# Editing a nanobody against a DUF2188 domain protein

The starting design was a 115-residue nanobody (VHH) modelled against a DUF2188 domain-containing protein from Acetobacteraceae. All structures and binding effects here are computed predictions, and experiments might show something different.

Target sequence, possibly a single domain of the protein: MHTSRPIEVQGRFLGVAVTQPAANRGSSWRFIATDPAVEDLDGFTFPSPEEARRIAGLVMQHGREPAGGAARPTVAP

Starting binder sequence: QLQLVESGGGLVQAGGSMRLSCAASRNLYDVISGWHRQAPGKQRELVAKIFGSGTNEADSVKGRFTISRDNTKNTVYLQMNSLKVEDTAVYYCAAGSFGSRERYWGQGTQVTVSS

The predicted pose of the binder on its target:
């Protein structure tokens, strides 16, 4: 049985955290990114869905730019 | 800026273990950091990356290599177990901001696995 948890922050759906197939005991959660703001986290493993949400939220706040213009934030002067 | 200094490389026999260290000049909690490697005649490839409590090891090393970070020392580690000759490469520490192509690289450390 797979357990999956949607990862949503501030009303924005960022992806899904899924238990590893051999880790039904809930010690390892793989993040599947579905929003460009967090694509760098695709495939990451977290100890819990709560950690996946917290980290994805931090990344989302850094990568607020639209996907079409999302190459990078403004470089510092 | 961000400075990264690798250490821990060297010569090791197949089946052995080695730990690489990457000391950073500042806290890495707000960047993705990790390890890449480049074998002679091959393209540089991702080995493992870490951000916060999340990690991702490449399939070719999963189960054998483990990435970790000690935030109190601003240091990222790569624990390499069950080493194979094909793991021979220069290993580079890297860090970069989300959504940015700007990356900081260490000088590289040679890992040589002999049979």
């Amino acid at each position: 049985m797979h357990t999956s948890r949607p990862i949503e922050v501030q009303g924005r759906f960022l992806g899904v955290a899924v238990t590893q197939p051999a880790a039904n005991r809930g010690s390892s959660w793989r993040f599947i990114a579905t929003d460009p703001a967090v694509e760098d986290l695709d495939g990451f493993t977290f100890p819990s869905p709560e950690e996946a949400r917290r980290i994805a939220g931090l990344v989302m706040q850094h990568g607020r730019e639209p996907a079409g213009g999302a190459a990078r934030p403004t470089v510092a002067p | 800026q961000l400075q990264l200094v690798e250490s821990g490389g060297g010569l090791v026999q197949a089946g052995g273990s080695m730990r690489l260290s990457c000391a950073a000049s500042r806290n890495l909690y707000d960047v993705i950091s990790g390890w890449h490697r480049q074998a002679p005649g091959k393209q540089r490839e991702l080995v493992a990356k870490i951000f916060g409590s999340g990690t991702n090891e490449a399939d070719s090393v999963k189960g054998r290599f483990t990435i970790s970070r000690d935030n109190t020392k601003n240091t990222v580690y790569l624990q390499m177990n069950s080493l194979k000759v094909e793991d021979t490469a220069v290993y580079y520490c890297a860090a970069g901001s989300f959504g940015s192509r700007e990356r900081y690289w260490g000088q590289g450390t040679q890992v040589t696995v002999s049979s």

Residues are numbered sequentially along each chain, not by an antibody scheme. The binder sat on the target mainly through its CDR2 loop. Its T55 formed a backbone-to-backbone hydrogen bond with target strand residue T45, while its K49, F51 and N56 gathered around target F44. Binder F51 also reached I55 and V59 on a target helix, and binder S53 met target P47 and E51. From CDR3, F98 rested on target V59.

## Trial 1: K49Y/G54S

Binder K49, which lay against target F44, became tyrosine, and G54, which grazed target F44, T45 and F46, became serine. Built from the starting design, this variant was predicted to be a far weaker binder.

It could not be placed reliably on the target, so there were no new contacts to interpret. Crowding near the target strand was plausible, but either edit could have been responsible. Both were dropped.

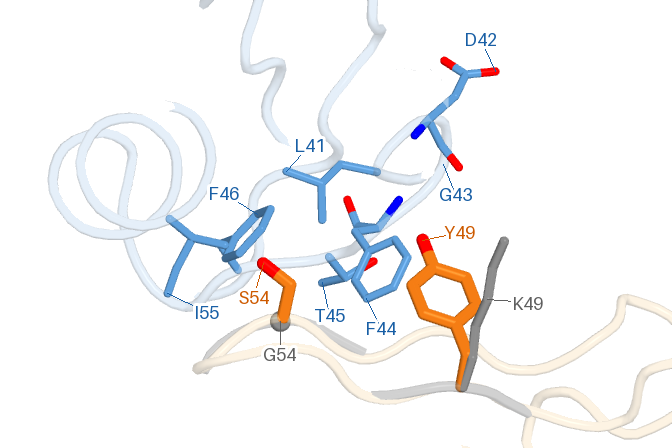
K49Y/G54S laid onto the earlier pose, with old side chains gray, new ones orange and target residues, including F44, T45 and F46, blue. In every panel, a dashed line is a polar contact in that particular model; only those that persist from model to model count as bonds in the text.

## Trial 2: S53V/F98I

Valine replaced binder S53, which touched target P47 and hydrogen-bonded to E51, and isoleucine replaced binder F98, which rested on target V59. With both edits in place, predicted affinity held about level.

V53 kept the packing without the hydrogen bond, and I98 reached target H62 as well as V59. The serine hydroxyl may have mattered little, or a loss and a gain may have cancelled. The starting design remained the running best.

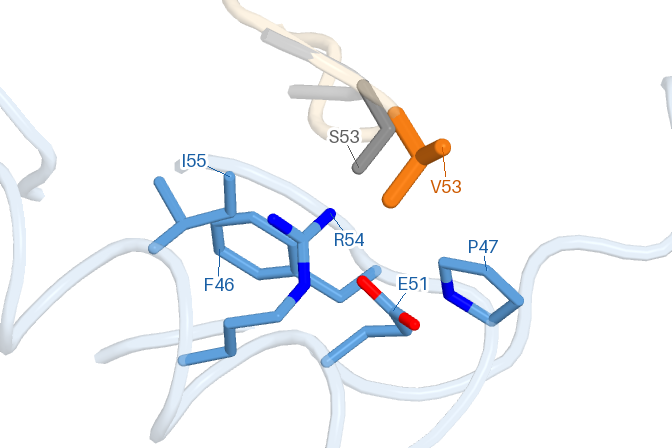
S53V beside target P47 and E51.

## Trial 3: G54K/G99K

Two binder glycines became lysines: G54, at the edge of target F44, T45 and F46, and G99, which brushed target R72. The predicted change in binding was a large decrease.

No dependable pose emerged. Lysine may have been too bulky at 54 or repelled by the target arginine at 99, and both edits reduced backbone freedom. Neither was kept.

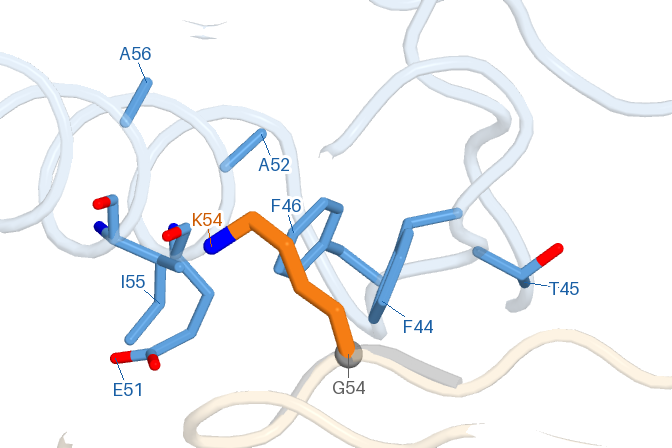
G54K laid onto the earlier pose, near target F44, F46 and I55.

## Trial 4: G96Y

Binder G96 in CDR3, which had no lasting contact with the target, became tyrosine. Compared with the running best, this variant was predicted to bind more strongly.

Y96 settled against target D40 and the pose shifted, bringing binder F98 onto target H62 and taking binder F51 off target F44. The ring probably supplied contact surface that glycine could not, though the repositioning may also have helped. G96Y was carried forward.

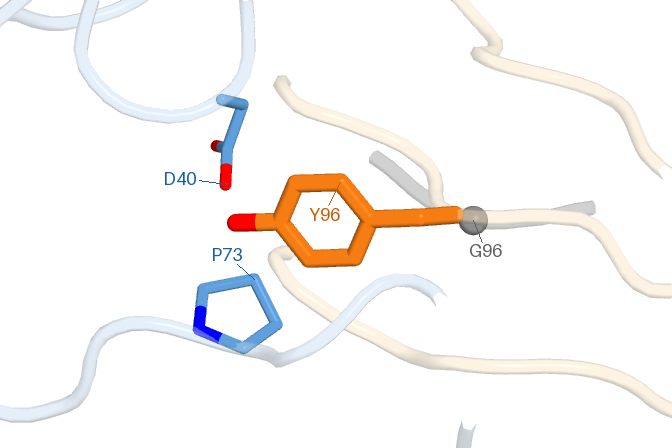
G96Y with target D40 and P73.

## Trial 5: S53G/Y96R

Binder S53, in contact with target P47 and E51, became glycine, and Y96, lying against target D40, became arginine. When these went into the binder, modelled affinity fell.

In a shifted pose, G53 hydrogen-bonded to target E51 through its backbone, and R96 formed a salt bridge with target D40. Pairing charges means partly stripping them of water, so a new salt bridge need not help. The pair was discarded.

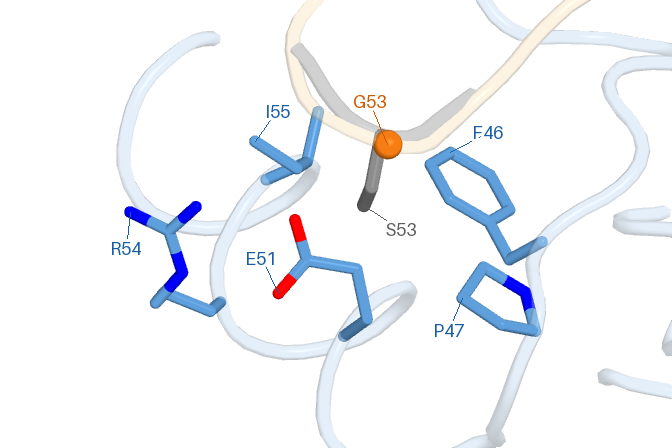
S53G, from the paired edit, near target P47, E51 and R54.

## Trial 6: S53G

S53G was next made alone, removing the binder side chain that met target P47 and E51. The computed change in binding was negligible.

G53 again bonded to target E51 through its backbone, which may have compensated for the missing hydroxyl. This pointed to Y96R as the likely cause of the previous loss, with tyrosine suiting that position better than arginine. The running best kept S53.

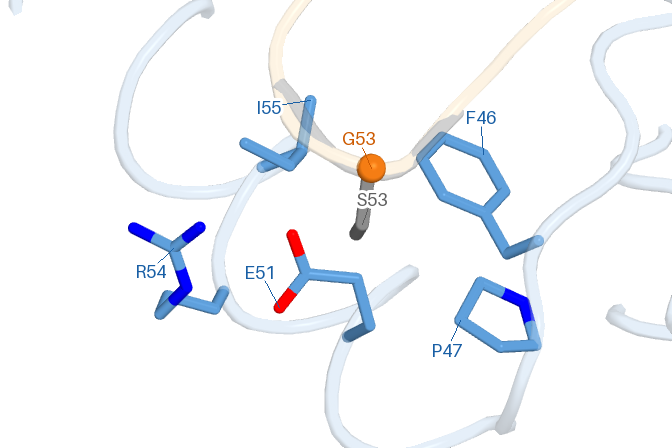
S53G alone, near target P47, E51 and R54.

## Trial 7: F51I/F98Y

Binder F51, against target I55 and V59, became isoleucine, and F98, against target V59 and H62, became tyrosine. The resulting variant was the stronger binder in the prediction.

I51 sat against target F44 and I55, while Y98 kept target H62. As the pose moved, binder D30 gained a salt bridge to target R54 and contact with L58. Binder S53 now bonded to target E51 through its backbone, and binder Y96 left target D40. The smaller side chain at 51 may have let CDR1 approach the helix, but neither edit was tested alone. Both were carried forward.

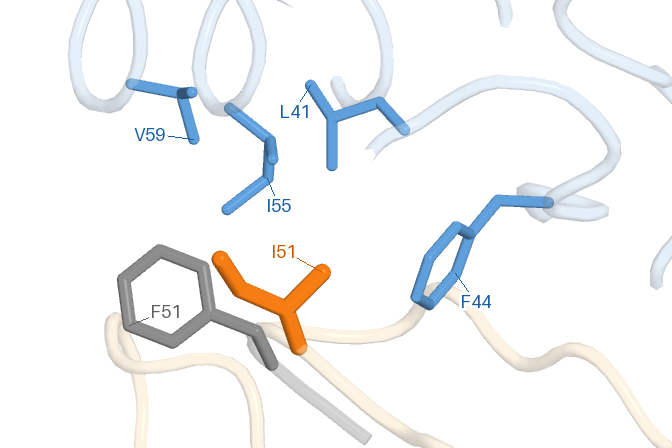
F51I among target L41, F44, I55 and V59.

## Trial 8: S53Y/N56F

Aromatic rings replaced binder S53, beside target P47 and E51, and binder N56, beside target G43 and F44. With these edits, expected affinity stayed about the same.

Both residues kept their partners. The pose shifted, with binder Y98 hydrogen-bonding to target D40 and binder W105 touching target A76, while binder D30 lost its salt bridge. Both sites seemed to have room for a ring, with no net benefit, and the edits were left behind.

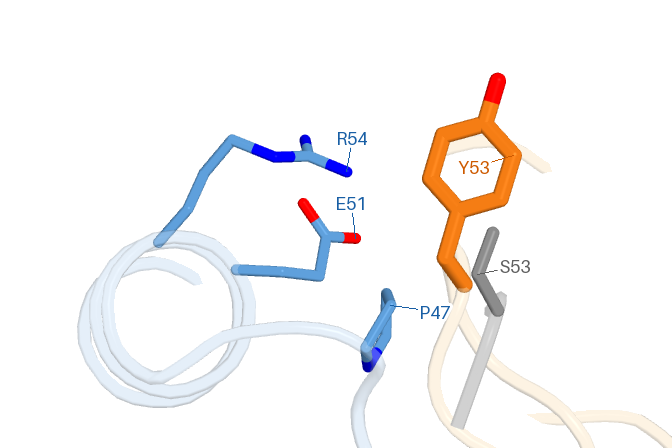
S53Y next to target P47, E51 and R54.

## Trial 9: E102R

This edit reversed the charge of binder E102, a CDR3 residue without a consistent target partner. The prediction showed essentially no change in binding.

R102 found no stable partner either, so the position probably lay too far outside the interface for its charge to matter. The running best stayed as it was.

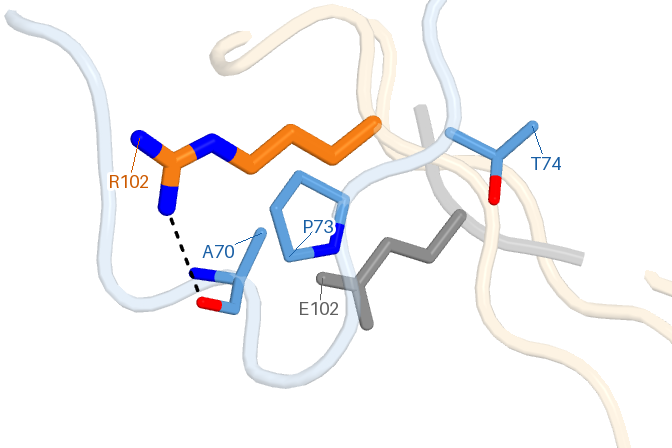
E102R with target A70, P73 and T74.

## Trial 10: Y98R

Binder Y98, which leaned on target H62, became arginine. The variant was predicted to be neither stronger nor weaker than the running best.

R98 still lay against H62, but the pose moved. Binder Y29 gained packing and a hydrogen bond with target R54, while binder D30 traded target R54 and L58 for a hydrogen bond to H62. Binder S53 lost its backbone bond to target E51. These exchanges apparently balanced, and Y98 was retained.

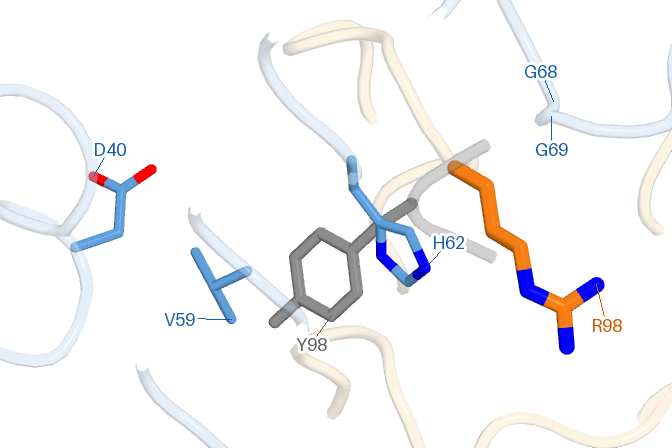
Y98R near target D40, V59 and H62.

## Trial 11: Y29W/G54F

Binder Y29, which skimmed target E51 and R54, became tryptophan, and G54, lightly touching target F44, T45 and F46, became phenylalanine. Putting both into the binder lowered its predicted affinity.

W29 made no persistent contact, whereas F54 pressed against target F46, P47 and I55. The shifted binder picked up contacts with target L41 and D42, but its D30 lost target R54 and L58, and its S53 lost target P47. Making room for the ring may have displaced the binder, although Y29W could have contributed. Neither edit was kept.

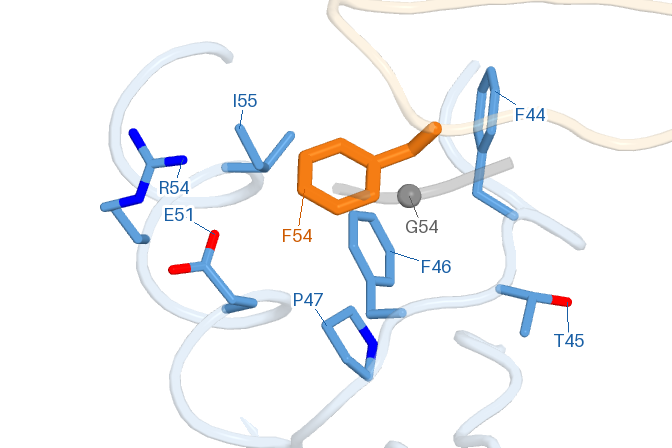
G54F with target F46, P47 and I55.

## Trial 12: I50R

Binder I50, only in glancing contact with target F44, became arginine. The modelled effect on binding was about nil.

R50 stayed just as marginal. With a shift in pose, binder Y98 gained a hydrogen bond to target D40 and contact with R64, while binder N56 left target G43. The side chain at 50 probably pointed away from the main interface. The edit was not adopted.

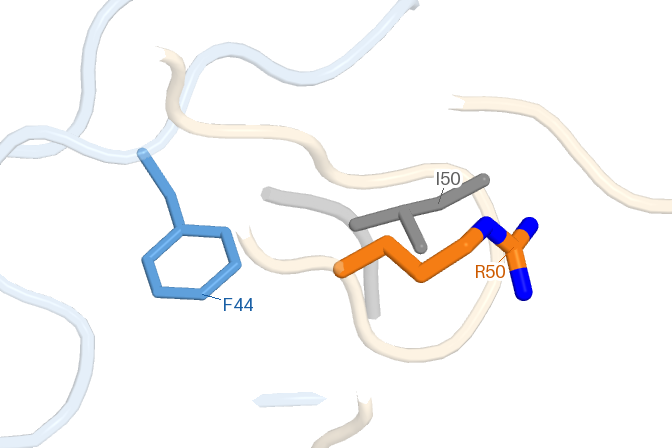
I50R and target F44.

## Trial 13: G52V/S100W

Valine replaced binder G52, which grazed target E51, R54 and I55, and tryptophan replaced binder S100, which brushed target A70. This variant was predicted to bind far more weakly than the running best.

V52 pressed on target I55, and W100 found no regular partner. In the altered pose, binder D30 lost target R54 and L58, and binder S53 bonded to target E51 by its side chain instead of its backbone. Binder I32 and Y96 gained target L41 and D40, respectively. Valine may have wedged the binder off the helix, but this pair could not establish that. Both edits were dropped.

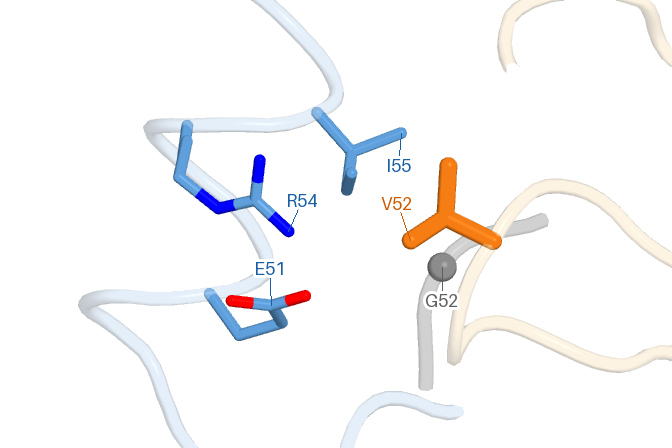
G52V, from the paired edit, facing target E51, R54 and I55.

## Trial 14: I32L

Binder I32 in CDR1, which rested on target D40, became its isomer leucine. With this edit, predicted affinity rose.

L32 only brushed target F44, but the pose adjusted and binder Y98 gained a hydrogen bond to target D40. Moving a hydrocarbon away from that carboxylate may have made way for a polar partner. The same bond had appeared without a net gain in trials 8 and 12, however, so the contacts did not fully explain the result. I32L joined the running best.

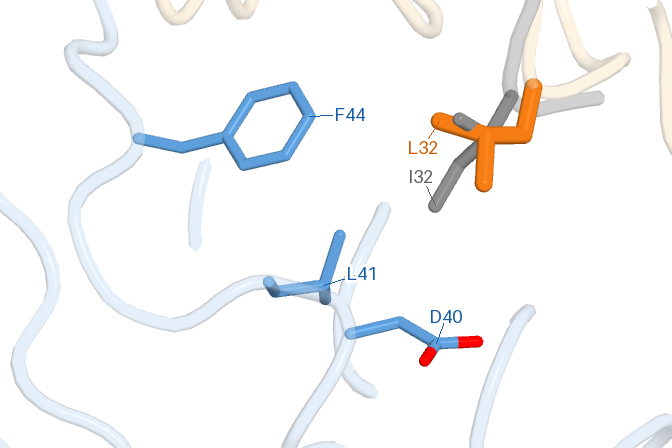
I32L near target D40, L41 and F44.

## Trial 15: R103Y

Binder R103, which had no sustained contact with the target, became tyrosine. No appreciable change in binding was predicted.

Y103 hydrogen-bonded to the backbone of target R72 and lay against R72, A76 and P77. This end of the target sequence is rich in glycine, alanine and proline and may be flexible, so holding it still could cost as much as the contacts return. R103 stayed.

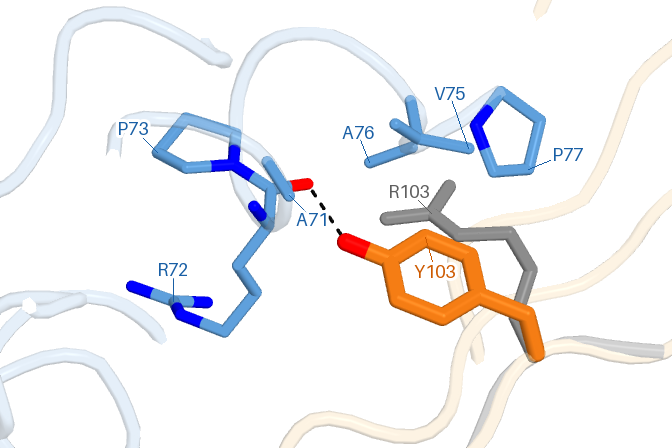
R103Y near target R72, A76 and P77, with the old binder laid onto the new pose.

## Trial 16: I50M/Y98L

Binder I50, at the fringe of target F44, became methionine. Binder Y98, by now bonded to target D40 and lying across L58, V59 and H62, became leucine. The variant and the running best were predicted to bind about equally well.

M50 remained peripheral, and L98 kept the helix contacts without the hydrogen bond. This suggested that covering the helix mattered more at 98 than the hydroxyl did. Neither edit was carried forward.

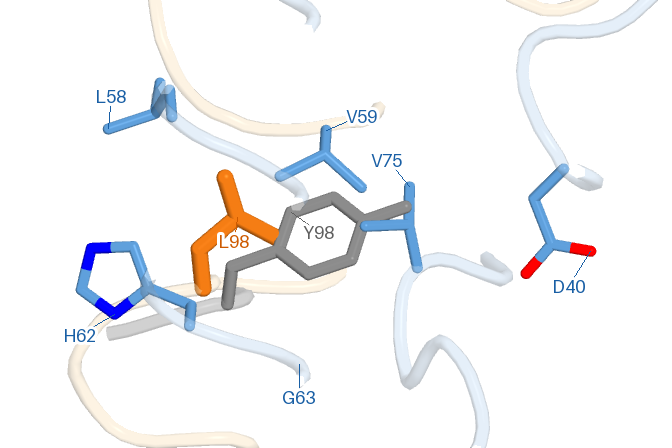
Y98L with target D40, L58, V59 and H62.

## Trial 17: G52V

Binder G52, in faint contact with target E51, R54 and I55, became valine with no accompanying edit. Computed affinity fell steeply.

As in trial 13, V52 met target I55, the pose shifted, binder D30 lost target R54 and L58, and binder S53 switched its bond with target E51 from backbone to side chain. Binder L32 settled onto target F44. Valine alone was thus enough for a large loss, probably because the loop passed too close to the helix to accommodate it. G52 was retained.

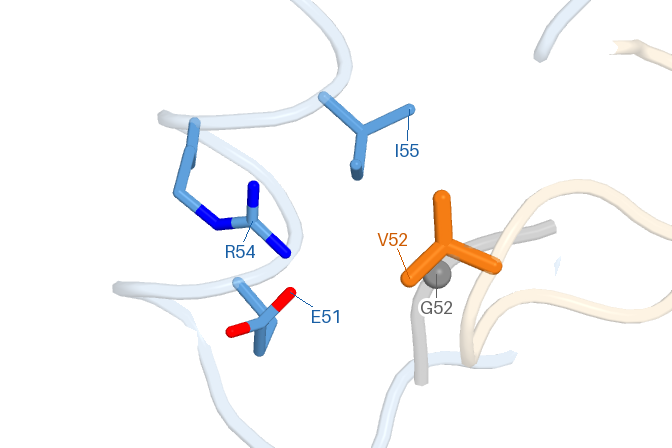
G52V alone, facing target E51, R54 and I55.

## Trial 18: S53G/R101K

Binder S53, against target P47 and E51, became glycine, and R101, just reaching target H62 and G63, became lysine. The predicted difference in binding was negligible.

G53 lost the packing but kept its backbone bond to target E51. K101 hydrogen-bonded to the backbone of target H62, and binder Y29 to target E51. These bonds may have merely replaced bonds to water or offset the lost packing. The edits were not kept.

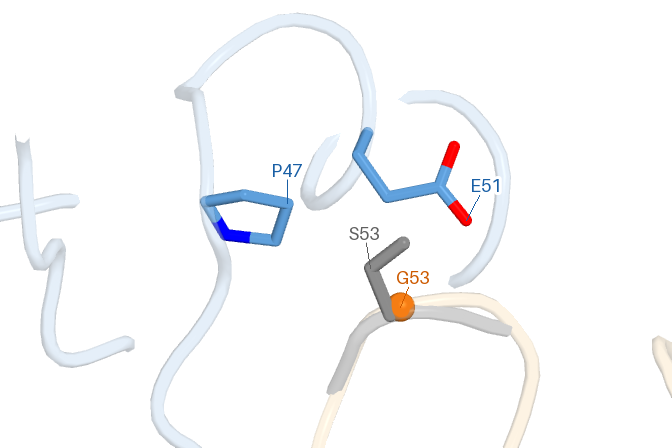
S53G near target P47 and E51, with the old binder laid onto the new pose.

## The final design: I32L/F51I/G96Y/F98Y

The best design overall came from trial 14. It was predicted to bind far better than the start, with a confidently modelled interface.

Final binder sequence: QLQLVESGGGLVQAGGSMRLSCAASRNLYDVLSGWHRQAPGKQRELVAKIIGSGTNEADSVKGRFTISRDNTKNTVYLQMNSLKVEDTAVYYCAAYSYGSRERYWGQGTQVTVSS

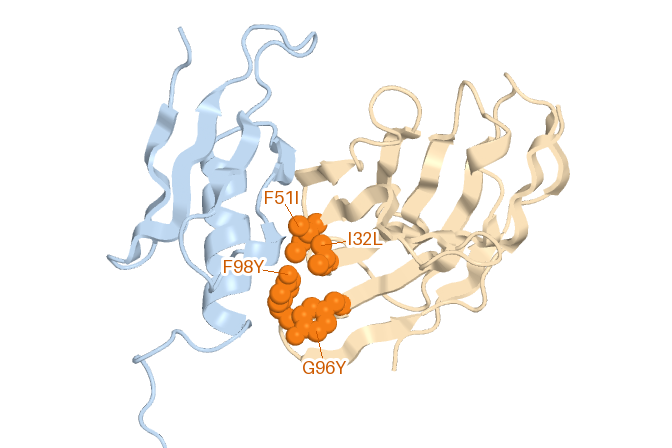
The whole final complex, with the target pale blue, the binder pale orange and side chains that differ from the start as orange spheres.

## What this target wants from a binder

The predictions favored a binder spanning the target strand around F44 and the helix from E51 to H62. Along the strand, binder T55 paired with the backbone of target T45, while binder K49 and N56 flanked target F44 and bonded to the backbone of D40 and D42, respectively. On the helix, the acidic binder D30 met target R54 and L58, although its salt bridge could be traded for other contacts.

The favored side chains were leucine at binder position 32, tyrosine over glycine or arginine at 96, and a compact hydrophobic isoleucine at 51 together with tyrosine at 98. Position 98 tolerated several side chains able to reach target H62, and position 53 accepted both small and large ones. Edits at 50 and 101 to 103 brought no predicted gain.

The predictions argued against added bulk at the binder's CDR2 glycines. That evidence was direct for valine at 52 and only suggestive at 54, where every replacement fared worse but came with a second edit. They favored keeping both glycines, probably so that the loop could lie close against the target.